# Designing a minibinder against a SWIM-type domain

The binder covers a surface made mostly of strands, with adjoining loops and one lysine from a helix. Nonpolar side chains lie there among polar and charged ones. This surface belongs to a SWIM-type domain-containing protein from Eubacteriales, and the 93-residue binder meets it with helices 1 and 4.

Target sequence: MGLLDVASGASMWRGYEYYTEHKVLARDKVSDTEYMGIVSGSEGRQYTAFIDIEHPRKSHCNCPFAAGRRVVCKHQIALYFTEFPKEAKKYKKEVDEYEEEQQYRAEHIDELVEAFINEQTKAQLREILMDVLYDSSDWTFDDFVRKYIE

Starting binder: GDGGDGGDGDSEYTRLFNYYIVQAILQAAQEEAGSGDPDALEKIKKAIAEQVIANFGGDSEAMKKFLAKLEKAESLQEIFQELMKFMRDIRNQ

Predicted complex (target, then binder):
């Protein structure tokens, strides 16, 4: 139940970008599990982030997104990756692997659809076809009627 | 209810309290200096000195060392580093 487990995907990615852009301007280790730093924000503002890697709920930042809230912002994530660059590398690898899988599926979607169709029974295909026709536009339904009924 | 400890400088409560003080000091100093002010760094230093003295008193050896270093700081990053050293110094005496 680490800091990265409670962050949104958007905060994770933006935090990684901040890390690679070197936006953590200064940092200090406060204890065995606690770290503090200054992170560059937009328009010349700088925010103070605090993270506790064993108790993520104690983490906070004074940026507009996180101030007064129990949320993990991109500044906290950037501080974390700056302290633990091996974790940043692991995160990037996971992102790349996910994107590669999505690319593979997109490039092979016609094959995946055909394989799915070939695996269905006649009754299952009838149900799927009716679902598709019910969800379609009127002109798609009318084209079906013209082609196969009339 | 019963959250206090004995005021031990090394306790989790004292450490978290010092961290929140650091964050509040830096935020207040930046707000006081204003955006785009050519004197912003010197205004930040003045605000930080005032806040640190208000929170911790002004006559300890750690404080004298901090204020001397603060005067020489040339960036917010240097100010942050000296402030964190000060927090460790008052904790360790």
């Amino acid at each position: 139940m680490g800091l990265l487990d409670v962050a949104s995907g958007a905060s994770m990615w933006r935090g990684y970008e901040y890390y690679t852009e070197h936006k953590v301007l200064a940092r200090d280790k406060v204890s065995d599990t606690e770290y503090m730093g200054i992170v560059s924000g937009s328009e010349g503002r700088q925010y103070t982030a605090f993270i506790d890697i064993e108790h993520p709920r104690k983490s906070h930042c004074n940026c507009p997104f996180a101030a007064g809230r129990r949320v993990v912002c991109k500044h906290q994530i950037a501080l974390y990756f700056t302290e633990f660059p091996k974790e940043a590398k692991k995160y990037k690898k996971e992102v790349d692997e996910y994107e590669e899988e999505q690319q593979y599926r997109a490039e092979h979607i016609d094959e995946l659809v055909e394989a799915f169709i070939n695996e269905q029974t006649k009754a299952q295909l009838r149900e799927i076809l009716m679902d598709v026709l019910y969800d379609s536009s009127d002109w798609t339904f009318d084209d079906f009627v013209r082609k196969y009924i009339e | 209810g019963d959250g206090g400890d004995g005021g031990d400088g090394d306790s989790e409560y004292t450490r978290l309290f010092n961290y929140y003080i650091v964050q509040a000091i830096l935020q207040a100093a930046q707000e006081e200096a204003g955006s785009g002010d050519p004197d912003a760094l010197e205004k930040i230093k003045k605000a930080i000195a005032e806040q640190v003295i208000a929170n911790f008193g002004g006559d300890s050896e750690a404080m004298k060392k901090f204020l001397a270093k603060l005067e020489k700081a040339e960036s917010l990053q240097e100010i942050f580093q000296e402030l964190m050293k000060f927090m460790r110094d008052i904790r360790n005496q």

All structures and binding effects described here are computed predictions, not measurements. Each design mutates the best sequence so far, called the parent sequence, and is compared with it.

## Design 1: Arg15His

Problem: Binder Arg15, on helix 1, rests against target Val30 and forms a salt bridge with target Glu34. What does a shorter, mostly neutral histidine do?

Solution: The modelled interaction gets stronger, and this becomes the parent sequence. His15 only grazes Glu34, and binder Gln30 loses a hydrogen bond, so the contacts do not explain the gain.

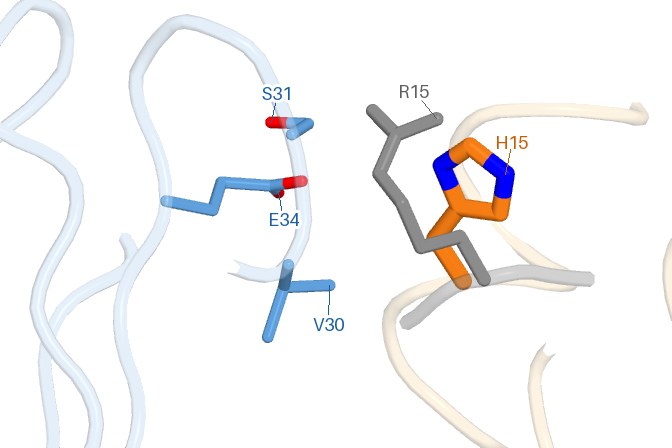
Arg15His beside target Val30, Ser31 and Glu34, with the old side chain gray, the new one orange and target residues blue. In every panel, a dashed line is a polar contact in that particular model; the text goes by what most predictions agree on, which may be fewer bonds.

## Design 2: Gln30Lys/Leu76Tyr/Arg91Val

Problem: Binder Gln30 touches target Gln46. On helix 4, Leu76 meets target Ile38, and Arg91 brushes target Val30. Can all three change together?

Solution: The design underperforms badly in silico, with no reliable placement on the target. Added charge or bulk may be responsible, but no mutation can be singled out.

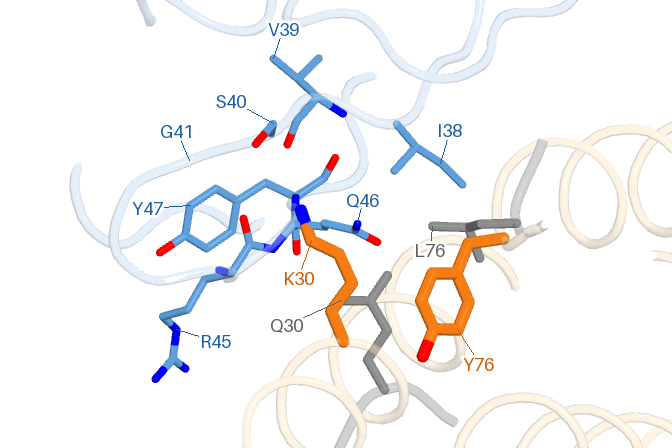
Leu76Tyr and Gln30Lys, laid onto the earlier pose, near target Ile38, Arg45 and Gln46.

## Design 3: Val22Gln/Phe80Glu

Problem: Binder Val22 contacts target Met36, while Phe80 spreads over target Ala26, Arg27, Met36, Gly37 and Ile38. How do polar replacements fare?

Solution: The modelled interaction gets far weaker, and the binder's position becomes uncertain. Covering this largely nonpolar patch with polar groups probably costs them water without supplying new partners.

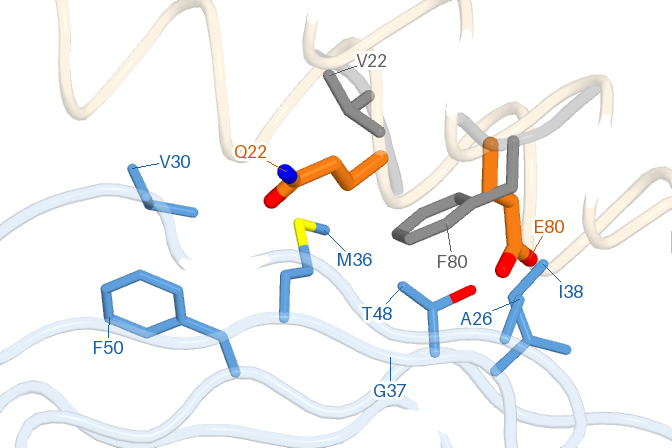
Phe80Glu and Val22Gln, laid onto the earlier pose, near target Ala26, Met36 and Ile38.

## Design 4: His15Arg/Leu26Val

Problem: Binder His15 hardly reaches target Glu34, and Leu26, also on helix 1, lies against target Ile38. What follows from restoring arginine and shortening the leucine?

Solution: This pair outperforms the parent sequence in silico and is carried forward. Arg15 regains its salt bridge, and Val26 still meets Ile38. The pose shifts, bringing binder Tyr19 against target His60 and into a hydrogen bond with the target Thr48 backbone. Only Leu26Val now differs from the start, suggesting that the smaller side chain lets helix 1 settle better.

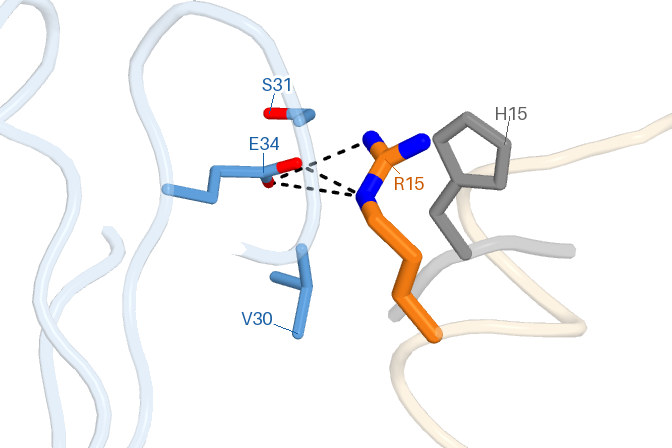
His15Arg beside target Val30, Ser31 and Glu34.

## Design 5: Gln23Ala

Problem: Binder Gln23, on helix 1, lies against target Thr48 and Asn62. Is a methyl group enough here?

Solution: The modelled interaction gets much weaker, leaving no dependable pose. This lone mutation suggests that glutamine's reach and polar amide suit those two polar neighbours.

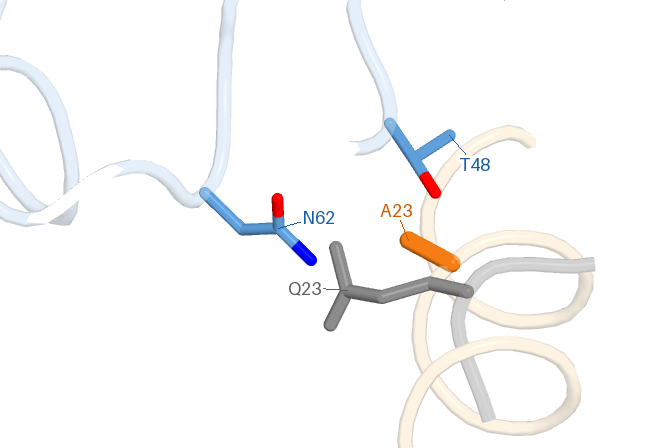
Gln23Ala beside target Thr48 and Asn62.

## Design 6: Glu12Arg

Problem: Binder Glu12, early in helix 1, makes only glancing contact with target Lys58. Does reversing its charge matter?

Solution: In silico, the design underperforms by a wide margin. Arg12 sits close to the positive Lys58 and the pose shifts, so repulsion is the likely cause.

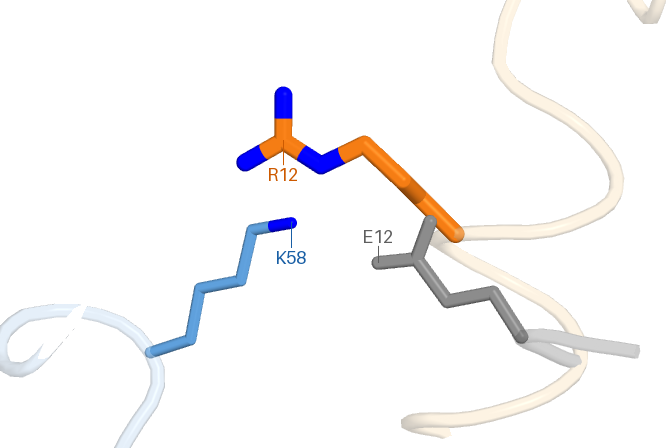
Glu12Arg beside target Lys58.

## Design 7: Tyr19Ile/Gln30His

Problem: Binder Tyr19 touches target Met36, Thr48, Ala49, Phe50 and His60. Binder Gln30 contacts target Arg45 and hydrogen-bonds to the target Gln46 backbone. Can isoleucine and histidine stand in?

Solution: The modelled interaction weakens sharply, and no trustworthy pose emerges. Isoleucine lacks the ring and hydroxyl that may anchor Tyr19, though His30 could share the blame.

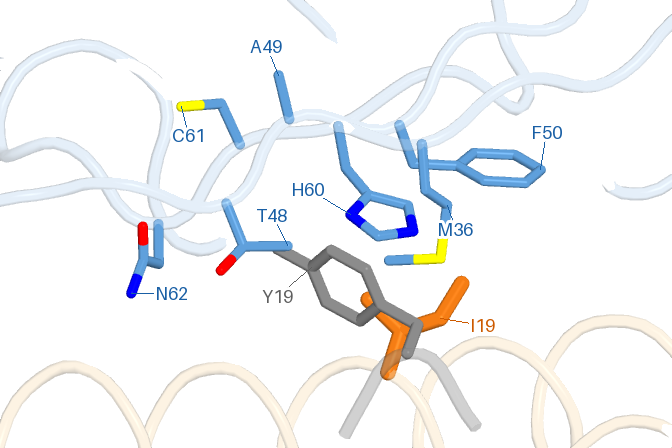
Tyr19Ile among target Met36, Thr48, Phe50 and His60.

## Design 8: Arg15Tyr/Phe80Tyr/Leu83Arg

Problem: Binder Arg15 pairs with target Glu34, Phe80 now rests on target Leu25, Ile38 and Gln46, and Leu83 skims Ile38. What do two tyrosines and an arginine bring?

Solution: The design heavily underperforms in silico and cannot be placed with confidence. A hydroxyl and a charge near nonpolar Ile38 may be costly, but their effects are inseparable from that of Arg15Tyr.

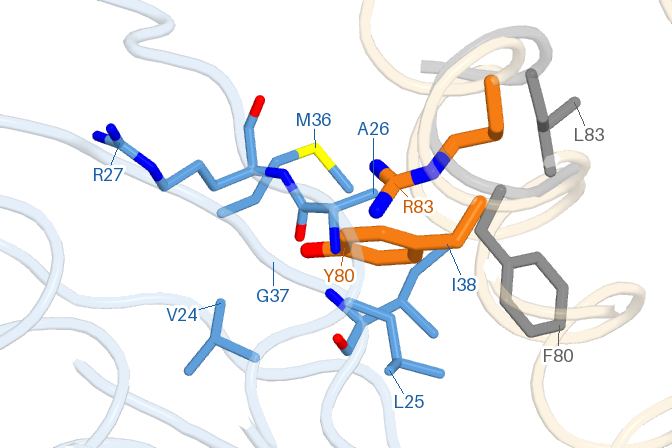
Phe80Tyr and Leu83Arg, laid onto the earlier pose, near target Leu25, Met36 and Ile38.

## Design 9: Tyr19Glu/Val26Ile

Problem: Binder Tyr19 lies between target Met36, Phe50 and His60, and Val26 meets target Ile38. How does the site take an acid and an extra carbon?

Solution: The modelled interaction gets far weaker, without a credible pose. A carboxylate probably suits Met36 and Phe50 poorly, and Ile26 may also restore unhelpful bulk.

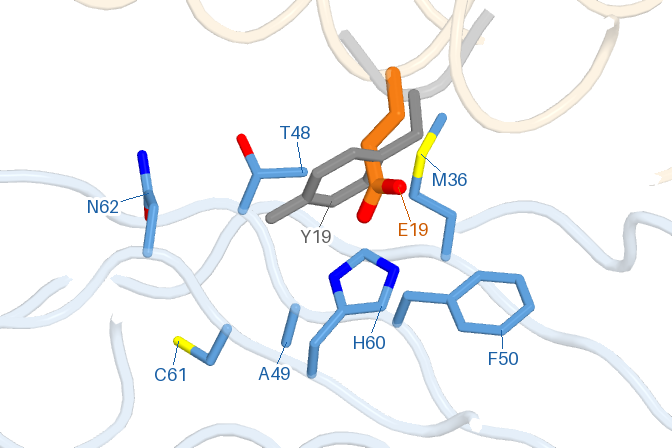
Tyr19Glu among target Met36, Thr48, Phe50 and His60.

## Design 10: Tyr19Ser/Met84Arg/Arg88Asn

Problem: Binder Tyr19 hydrogen-bonds to target Thr48. On helix 4, Met84 covers target Ala26, Arg27, Asp28, Met36 and Ile38, while Arg88 forms a salt bridge with Asp28. What happens when all three are replaced?

Solution: The result underperforms severely in silico, with its placement unresolved. Losing a ring, a nonpolar contact and a charge pair could each contribute.

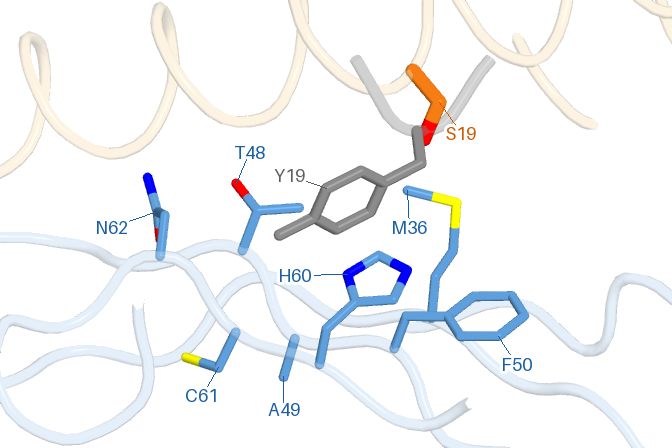
Tyr19Ser, laid onto the earlier pose, among target Met36, Thr48, Phe50 and His60.

## Design 11: Arg15His/Tyr19His

Problem: Binder Arg15 contacts target Val30, Ser31 and Glu34, and Tyr19 covers the patch around target Phe50. Can histidine do both jobs?

Solution: The modelled interaction stays about the same, so the parent sequence stands. His15 hydrogen-bonds to the Val30 backbone. His19 keeps all of tyrosine's packing partners and hydrogen-bonds to target His60, suggesting that another polar aromatic ring can serve here.

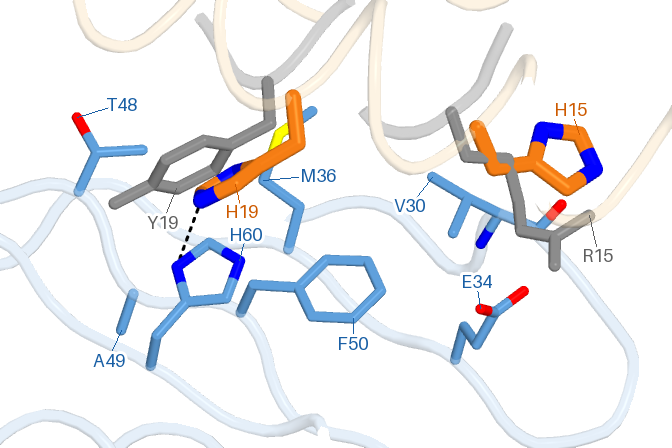
Tyr19His and Arg15His near target Val30, Glu34, Phe50 and His60.

## Design 12: Leu16Met/Met84Ile

Problem: Binder Leu16, on helix 1, has no consistent target contact, while Met84 spans the strands from target Ala26 to Ile38. What does exchanging these nonpolar side chains do?

Solution: The modelled interaction gets stronger, and both mutations enter the parent sequence. Met16 reaches target Phe50 and His60, Ile84 keeps Ala26, Asp28 and Ile38, and binder Glu12 forms a salt bridge with target Lys58. Methionine's flexible reach is a plausible, though unisolated, source of the gain.

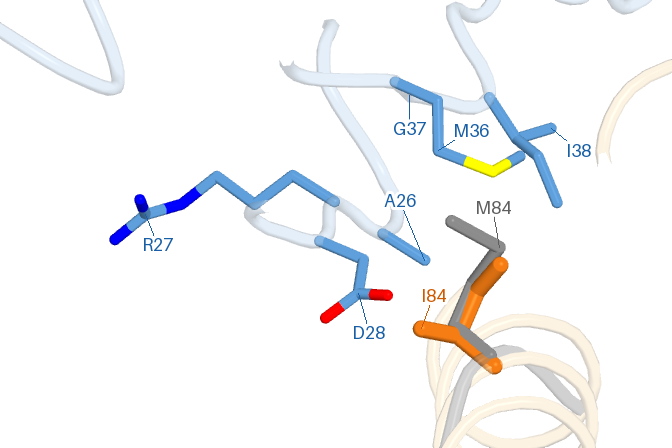
Met84Ile beside target Ala26, Asp28, Met36 and Ile38.

## Design 13: Ile84Leu

Problem: Binder Ile84 touches target Ala26, Asp28 and Ile38. Does moving its branch point matter?

Solution: The design roughly matches the parent sequence in silico and is not kept. Leu84 adds target Arg27 and Met36, while binder Met16 loses target Phe50. Position 84 seems to accept several aliphatic shapes.

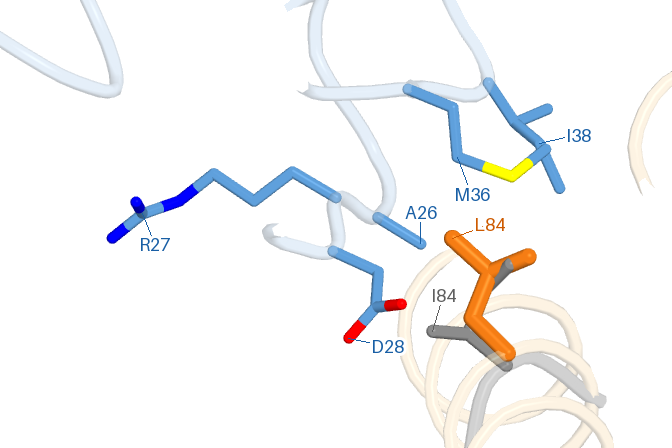
Ile84Leu beside target Ala26, Arg27, Asp28, Met36 and Ile38.

## Design 14: Gly7Pro/Glu12Tyr/Ile84Leu

Problem: Binder Gly7 sits in a loop without lasting target contact, Glu12 pairs with target Lys58, and Ile84 rests on target Ala26, Asp28 and Ile38. How does this combination fare?

Solution: It outperforms in silico and becomes the parent sequence. Tyr12 lies against Lys58, Leu84 again adds target Arg27 and Met36, and Pro7 makes no stable contact. Since Ile84Leu alone changes little, the gain may come from the ring meeting lysine, from proline stiffening the loop, or from the combination.

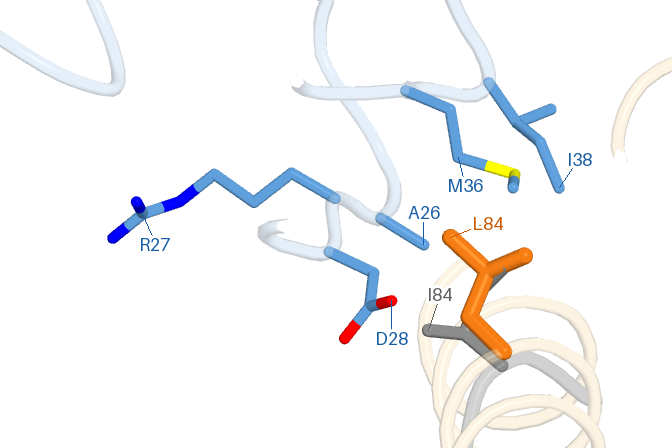
Ile84Leu beside target Ala26, Arg27, Asp28, Met36 and Ile38.

## Design 15: Tyr19Leu/Phe80Trp/Arg91Trp

Problem: Binder Tyr19 hydrogen-bonds to target Thr48 and His60. Phe80 contacts target Leu25, Ile38 and Gln46, and Arg91 pairs with target Asp28. What do a leucine and two tryptophans offer?

Solution: The modelled interaction gets weaker, and the parent sequence stays. Leu19 keeps target Met36, Phe50 and His60 but forms neither hydrogen bond. Trp80 loses Leu25 and hydrogen-bonds to Gln46, while Trp91 trades its salt bridge for target Val30, Glu34, Met36 and Phe50. The new contacts apparently fail to repay the lost ones.

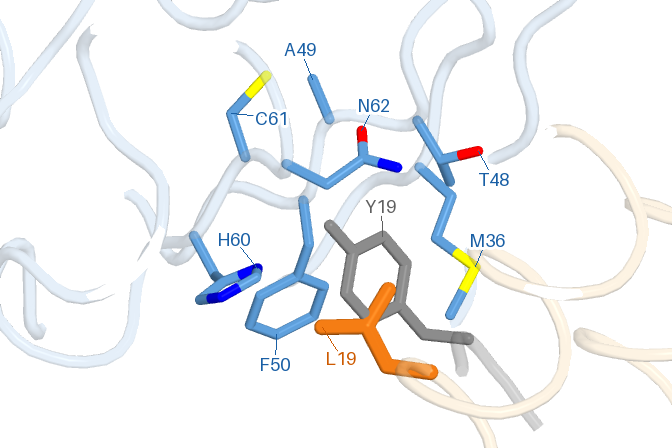
Tyr19Leu among target Met36, Thr48, Phe50 and His60.

## What this target wants from a binder

Design 14 is the best overall and far outperforms the start in silico, with a confidently predicted interface. It carries Gly7Pro/Glu12Tyr/Leu16Met/Leu26Val/Met84Leu.

Final binder: GDGGDGPDGDSYYTRMFNYYIVQAIVQAAQEEAGSGDPDALEKIKKAIAEQVIANFGGDSEAMKKFLAKLEKAESLQEIFQELLKFMRDIRNQ

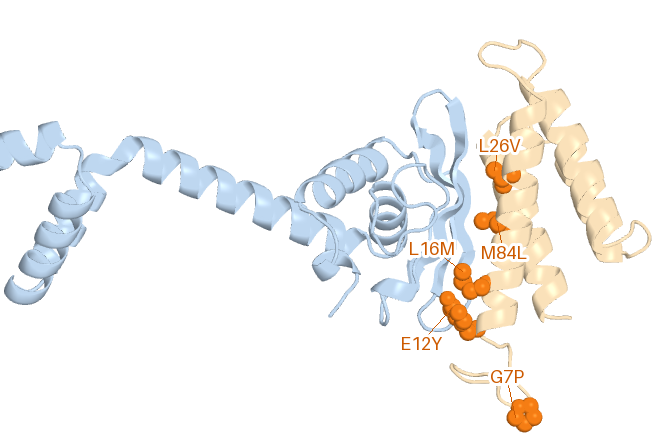
The final complex, with the target pale blue, the binder pale orange and side chains that differ from the start as orange spheres.

On binder helix 1, the predictions favor a hydrogen-bonding aromatic ring at 19, glutamine at 23, and compact valine at 26 against target Ile38. The best design also has methionine at 16 against target Phe50, Val22 on target Met36, and Gln30 bonded to the target Gln46 backbone. Position 15 accepts arginine or histidine, and position 12 accepts tyrosine or glutamate beside target Lys58.

On helix 4, they favor keeping Phe80 and an aliphatic side chain at 84 over the strands, with Arg88 and Arg91 paired to target Asp28.

The clearest things to avoid are a positive charge at binder position 12 and trimming Gln23 to alanine. Nonaromatic residues at 19 and polar groups over target Met36 and Ile38 also look unfavorable, though that evidence comes only from combined mutations.